Substitutions in an antibody Fv against a Celeribacter polymer-forming protein

A proline just past the end of a strand was the landmark of this site on the polymer-forming protein from Celeribacter. In the starting antibody Fv, aromatic side chains of the heavy chain (HC) gathered around its ring, while the light chain (LC) covered nearby loops. Every structure and effect described here came from a computed assessment of the interface, and none was measured.

The target, possibly a single domain of the full protein, had this sequence: MINLRRVMDEDRVFSESGSYDGLIARDAVVQEGVELRLQGVVGGNLVVKRGALVYLDATVGGAIRNEGGRILPVRVLEAPFLESA

The starting design was: VH: DVQLQESGPSLVKPSQTLSLTCSVTGDPDDFNVWSWIRKFPGNRLEYMGYVYDDEYIYYNPSLKSRISITRDTSKNQYYLDLNSVTTEDTATYYCANYSGDYWGQGTLVTVSA VL: DIVLTQSPATLSVTPGNSVSLSCRASQSVSLSLHWYQQKSHESPRLLIKAVFLRASGIPSRFSGSGSGTDFTLSINSVETEDFGMYFCQQTEEYPYTFGGGTKLEIK

Residues are numbered sequentially along each chain, without an antibody numbering scheme, and binder residues carry the prefix HC or LC. The proline was target P73, and its neighbours were HC F31, HC V33, HC Y50, HC Y52 and HC Y98. The LC lay against target V41, G43 and T59 and also reached R75. Each design was made from the current lead, meaning the best design up to that point, and was compared with it.

The first design, HC F31Y, was predicted to bind worse than the starting Fv. In CDR-H1, the phenylalanine had rested on a nonpolar patch formed by target L56, I64 and P73. Tyrosine keeps the ring but adds a hydroxyl, which needs both room and a hydrogen-bond partner, and the patch may have offered neither. The variant could not be placed reliably on the target, so this remained an inference, and the substitution was dropped.

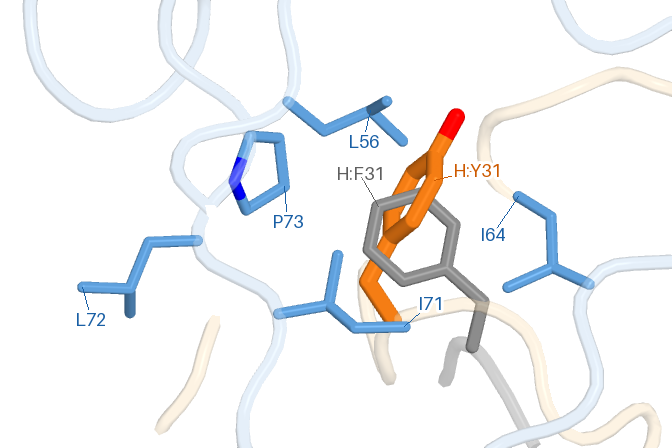
HC F31Y is shown with the old side chain in gray, the new one in orange, and target L56, I64, I71, L72 and P73 in blue. These views use one predicted model apiece and draw its polar contacts as dashes; the text follows the consensus of the predictions, so the two can differ.

LC E92V, in CDR-L3, was expected to reduce affinity. The glutamate had formed a salt bridge with target R75, and its backbone had made a hydrogen bond to the same residue. Valine is short and uncharged, so it probably gave up the ion pair with little in return, although no dependable structure emerged to show this. The starting design remained the current lead.

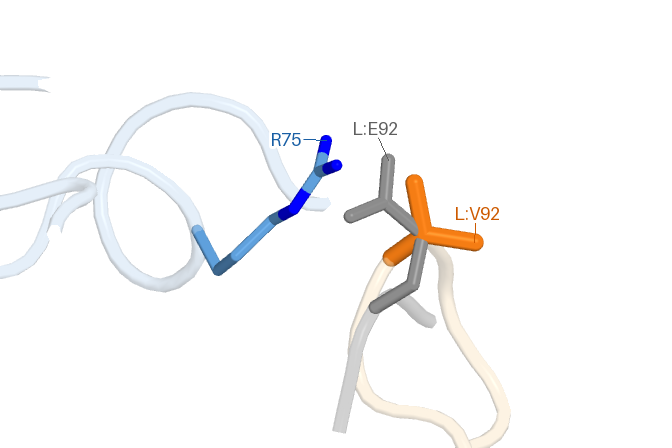
LC E92V is shown beside target R75.

LC E92R reversed the charge at that position and was predicted to bind better. The links to target R75 gave way to a salt bridge with target D21. Elsewhere, HC D29 came to lie against target I64, and HC D30 made a backbone-to-backbone hydrogen bond with it, while LC F52 lost touch with target L4 and LC L53 with target G43. Taken with the valine result, this suggested that the position benefited from a charged partner, and that reaching D21 suited the whole interface better than holding R75. This design became the current lead.

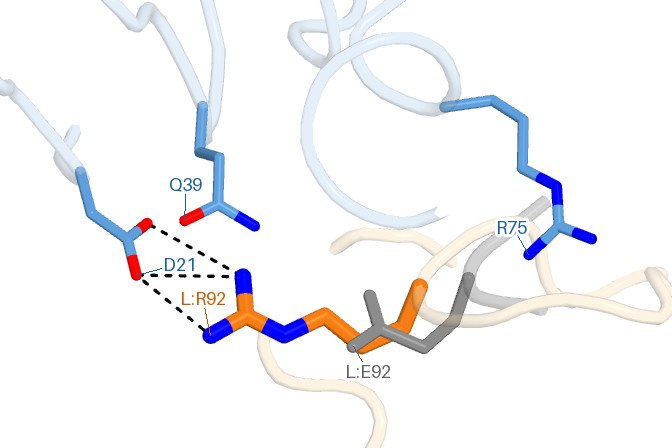
LC E92R is shown with target D21, Q39 and R75.

With LC E92R in place, HC F31Y was expected to be a much weaker binder. The phenylalanine now touched target I71 and L72 as well as L56, I64 and P73, whereas the tyrosine variant had no well-defined binding mode. A more enclosed ring may have left even less allowance for a hydroxyl. The current lead stood.

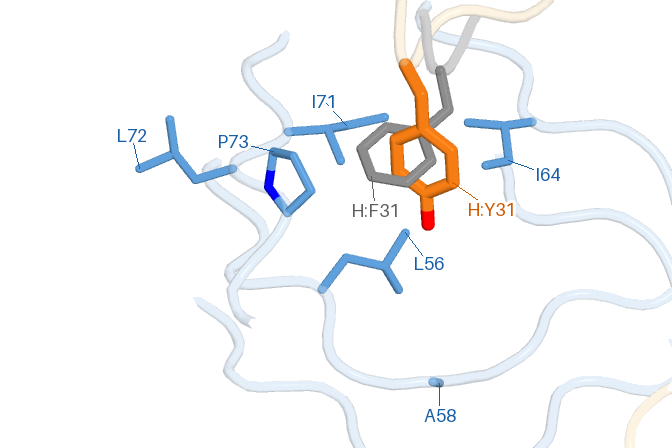
HC F31Y is shown among target L56, A58, I64, I71, L72 and P73.

HC F31L was predicted to diminish binding. Leucine still touched target I64, I71 and P73 but no longer reached L56 or L72, and the Fv shifted. The backbone hydrogen bond with target I64 passed from HC D30 to HC D29, which stopped packing on I64 and formed a salt bridge with target R65. HC D30 left R65, and HC Y52 picked up target V76. These exchanges did not make up the difference, and the substitution was set aside. Being nonpolar was apparently not enough here, perhaps because only a broad, flat ring spanned the patch.

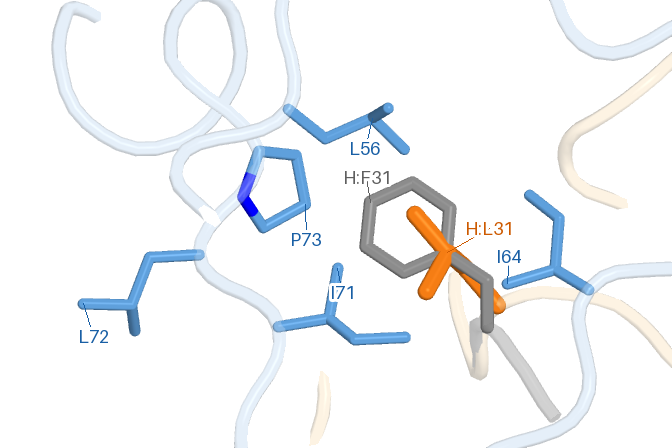
HC F31L is shown against target L56, I64, I71, L72 and P73.

The design with HC Y52I, in CDR-H2, was far less likely to bind, by the model. The tyrosine had lain over target L72 and P73 and made a hydrogen bond to the backbone of I71. Aromatic faces pack well against proline rings, and the shorter, branched isoleucine offers neither such a face nor a polar group. That was a plausible cause, but the variant gave no trustworthy complex to inspect. The tyrosine stayed.

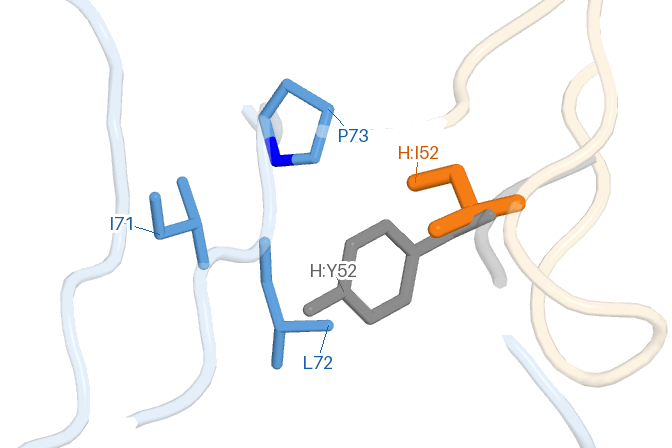
HC Y52I is shown with target I71, L72 and P73.

LC K49L was expected to reduce affinity sharply. Although it belonged to the framework, this lysine touched target T59 in the current lead, and in the starting design it had made hydrogen bonds to the backbone of target V60 and G61. The leucine variant's placement was uncertain. A long side chain ending in an amine may have suited the exposed backbone of this loop in a way that leucine could not, and the lysine was kept.

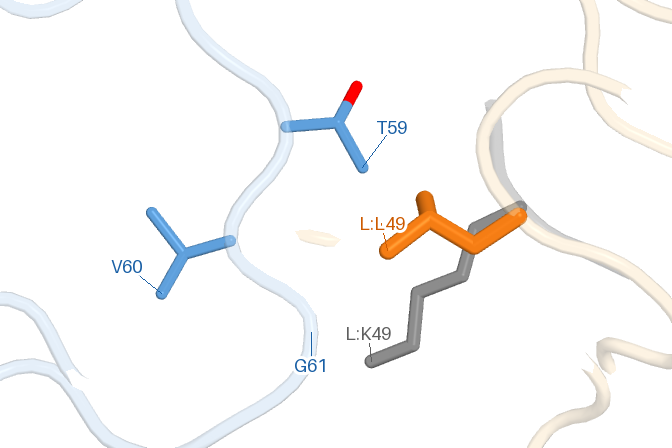
LC K49L is shown near target T59, V60 and G61, with the variant laid onto the earlier design's pose.

HC Y50F removed a hydroxyl from CDR-H2 and was predicted to bind worse. Both rings rested on target P73, so the contacts did not explain the difference. The tyrosine had made a hydrogen bond to that proline's backbone in the starting design, which hinted at a use for its hydroxyl, but that bond was not seen in the current lead. The substitution was not carried forward.

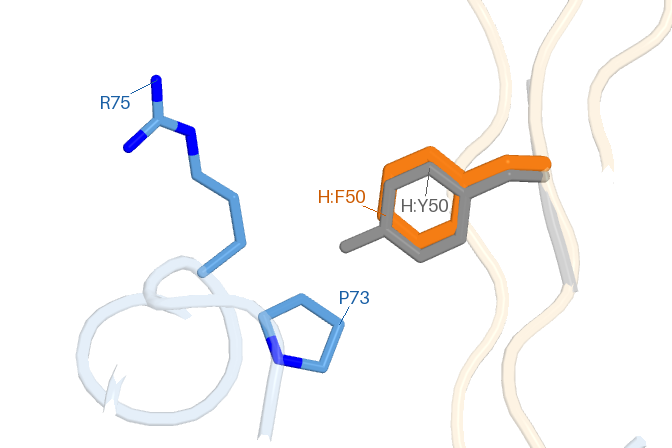
HC Y50F is shown next to target P73 and R75.

HC D54G, in the same loop, was predicted to diminish binding greatly. The aspartate had made no consistent contact with the target, and the variant could not be positioned with confidence, leaving no direct explanation. Glycine makes a backbone more flexible, so it may have loosened the turn that presented HC Y52 and HC Y56. The current lead was unchanged.

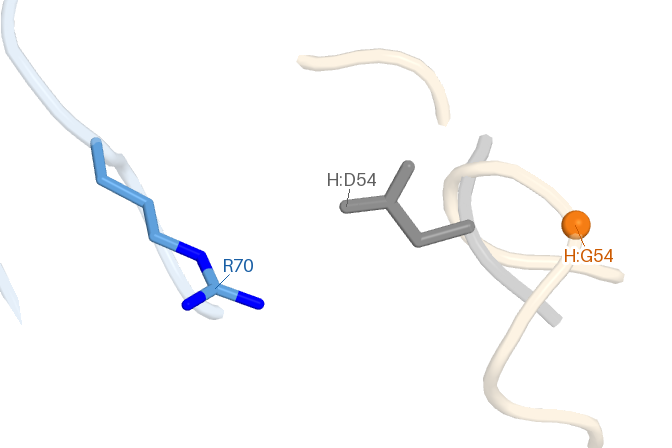
HC D54G is shown with target R70.

LC S32K, in CDR-L1, was expected to enhance affinity. The serine had no lasting contact with the target, but the lysine lay along target G40 and A58 and made a hydrogen bond to the backbone of D57. The Fv shifted, bringing LC L53 back to target G43 and moving LC Y94 from target R75 to V76. Lysine seemed to bridge a gap that serine was too short to cross, offering a hydrocarbon stem for packing and an amine for a backbone carbonyl. The current lead now carried LC S32K/E92R.

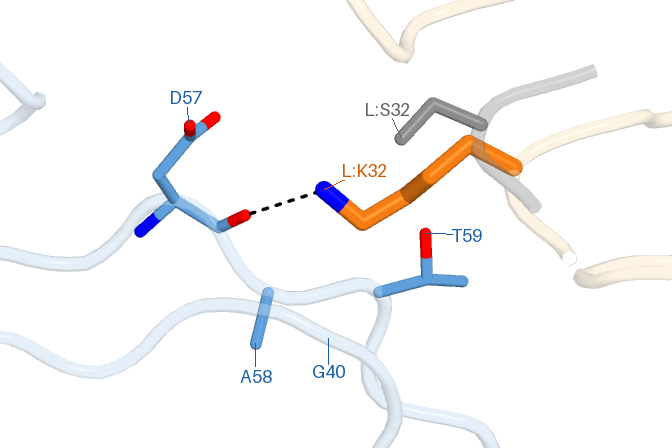
LC S32K is shown with target G40, D57, A58 and T59.

On this background, HC F31Y was expected to be a weaker binder. This time a structure could be read: the tyrosine kept target L56, I64 and I71, but the Fv moved and the ring lost L72 and P73. This fitted the idea that the hydroxyl prevented the ring from seating across the whole patch. Phenylalanine was retained.

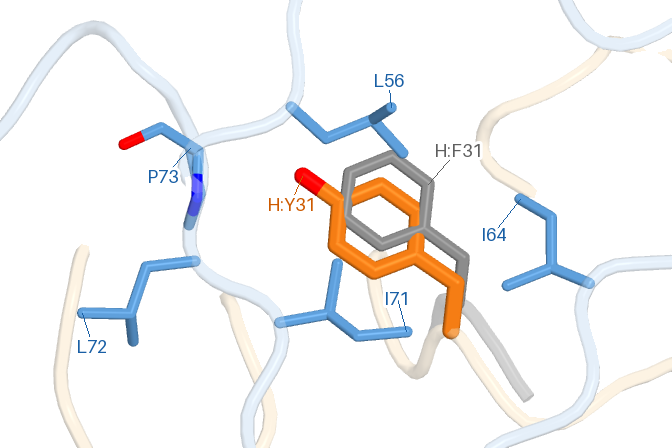
HC F31Y is shown beside target L56, I64, I71, L72 and P73.

HC Y56M, in CDR-H2, was predicted to bind about as well as the current lead. Methionine preserved the tyrosine's contacts with target L72 and P73 and added V76. LC K32 also touched target T59 and LC Y96 gained a hydrogen bond to target D57, while LC L53 parted from target G43. A flexible nonpolar chain could apparently stand in for this ring, but with no clear advantage it was not adopted.

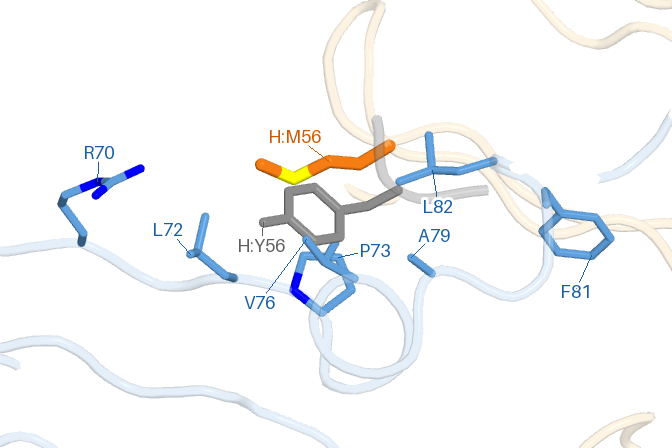
HC Y56M is shown with target R70, L72, P73, V76, A79, F81 and L82.

With HC D30T, in CDR-H1, the design was much less likely to bind, by the model. The aspartate had paired backbone to backbone with target I64, lain against R65 and N66, and made a hydrogen bond to the backbone of N66. Threonine still bonded to the backbone of I64 and N66, but the main-chain pairing and the packing were gone. As the Fv shifted, HC Y56 exchanged target P73 for a hydrogen bond to R70, and LC Y94 lost target V76. Threonine branches close to the backbone, which may have disturbed the loop's fit along this strand. The aspartate stayed.

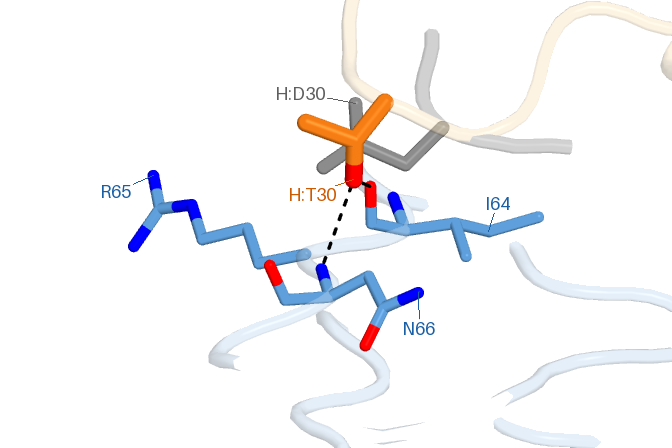
HC D30T is shown along target I64, R65 and N66.

LC E93Y, in CDR-L3, was predicted to boost binding. Neither the glutamate nor the tyrosine held a steady contact with the target, so contacts could not account for the gain, although the Fv did settle differently. Removing a negative charge next to LC R92 might have eased the approach to target D21, or the ring might have steadied the loop. The substitution was kept, making LC S32K/E92R/E93Y the current lead.

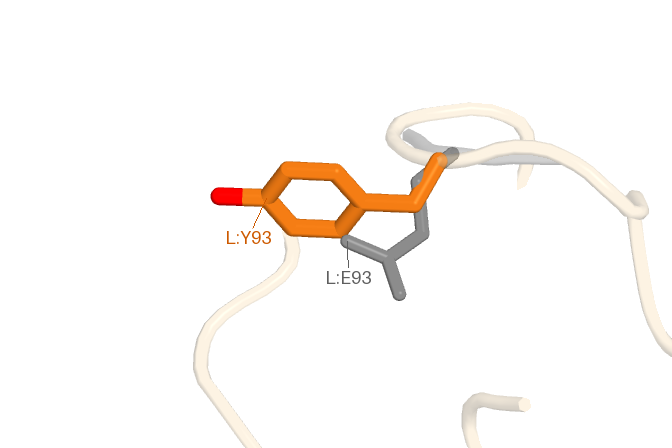
LC E93Y is shown alone, with no target residue close enough to be drawn.

HC Y50S was expected to reduce affinity. In the current lead, the tyrosine rested on target P73 and made a hydrogen bond to the backbone of V74, and serine did neither. The Fv moved, HC Y52 lost target L72, and new contacts of HC Y56 with target V76 and HC Y58 with target F81 did not compensate. Since phenylalanine had also fallen short, the position seemed to favor a hydroxyl held out at the end of a ring. The tyrosine remained.

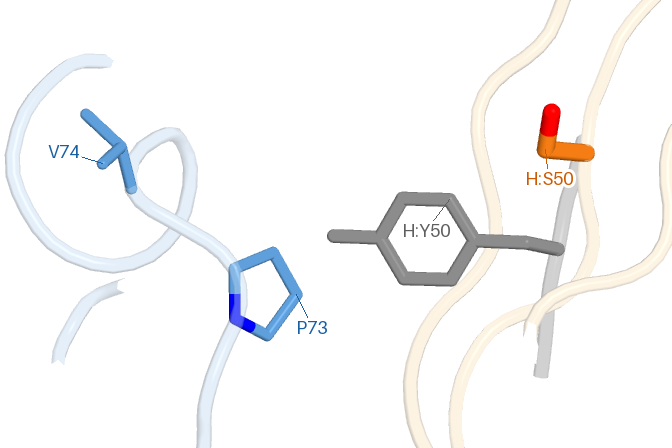
HC Y50S is shown with target P73 and V74.

HC F31D was predicted to bind far worse. It replaced the ring covering target L56, I64, I71, L72 and P73 with a short, charged side chain, and no reliable arrangement of the complex resulted. Stripping water from a carboxylate is costly when only nonpolar groups surround it, which probably compounded the lost packing. The current lead was retained.

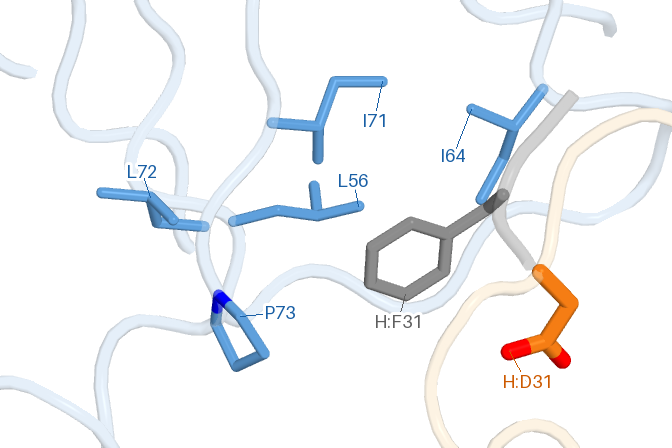
HC F31D is shown among target L56, I64, I71, L72 and P73.

HC Y52I, now made alongside the three LC substitutions, was expected to be a far weaker binder. As before, the variant had no convincing placement, and it was discarded. Here the tyrosine had touched target L72 and P73 without its earlier hydrogen bond to I71, so the ring's shape and packing seemed the better explanation for both isoleucine results.

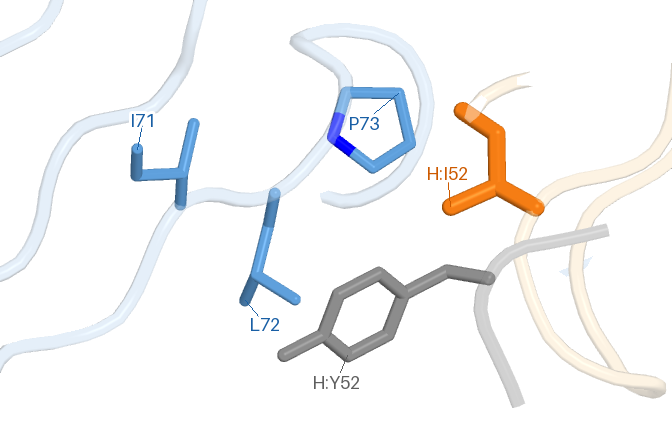
HC Y52I is shown beside target I71, L72 and P73.

The best design overall carried LC S32K/E92R/E93Y with an unchanged HC. It was predicted to bind far better than the starting Fv, though confidence in its modelled interface was only moderate.

Its sequence was: VH: DVQLQESGPSLVKPSQTLSLTCSVTGDPDDFNVWSWIRKFPGNRLEYMGYVYDDEYIYYNPSLKSRISITRDTSKNQYYLDLNSVTTEDTATYYCANYSGDYWGQGTLVTVSA VL: DIVLTQSPATLSVTPGNSVSLSCRASQSVSLKLHWYQQKSHESPRLLIKAVFLRASGIPSRFSGSGSGTDFTLSINSVETEDFGMYFCQQTRYYPYTFGGGTKLEIK

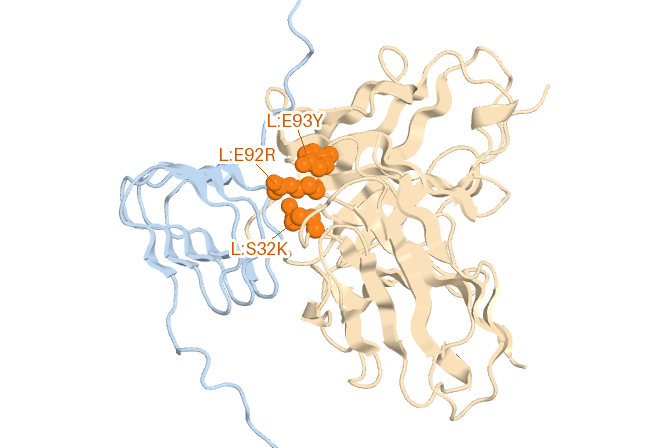
The whole final complex is shown with the target in pale blue, the binder in pale orange, and the side chains that differ from the start as orange spheres.

Against this target, the predictions favored aromatic side chains around P73 and the adjoining nonpolar patch. Phenylalanine suited HC 31, where it spanned target L56, I64, I71, L72 and P73, and tyrosine suited HC 50 and HC 52, while HC 56 accepted either tyrosine or methionine. They also favored residues that engaged the target's backbone: aspartate at HC 30 along I64 to N66, lysine at LC 49 by T59 and V60, and lysine at LC 32 reaching D57. Arginine at LC 92 supplied a partner for target D21. Tyrosine at LC 93 and aspartate at HC 54 were preferred despite having no steady contact. The predictions argued against a smaller, hydroxylated or charged residue at HC 31, losing the hydroxyl at HC 50 or the ring at HC 52, threonine at HC 30, glycine at HC 54, and short nonpolar replacements for the charged side chains at LC 49 and LC 92.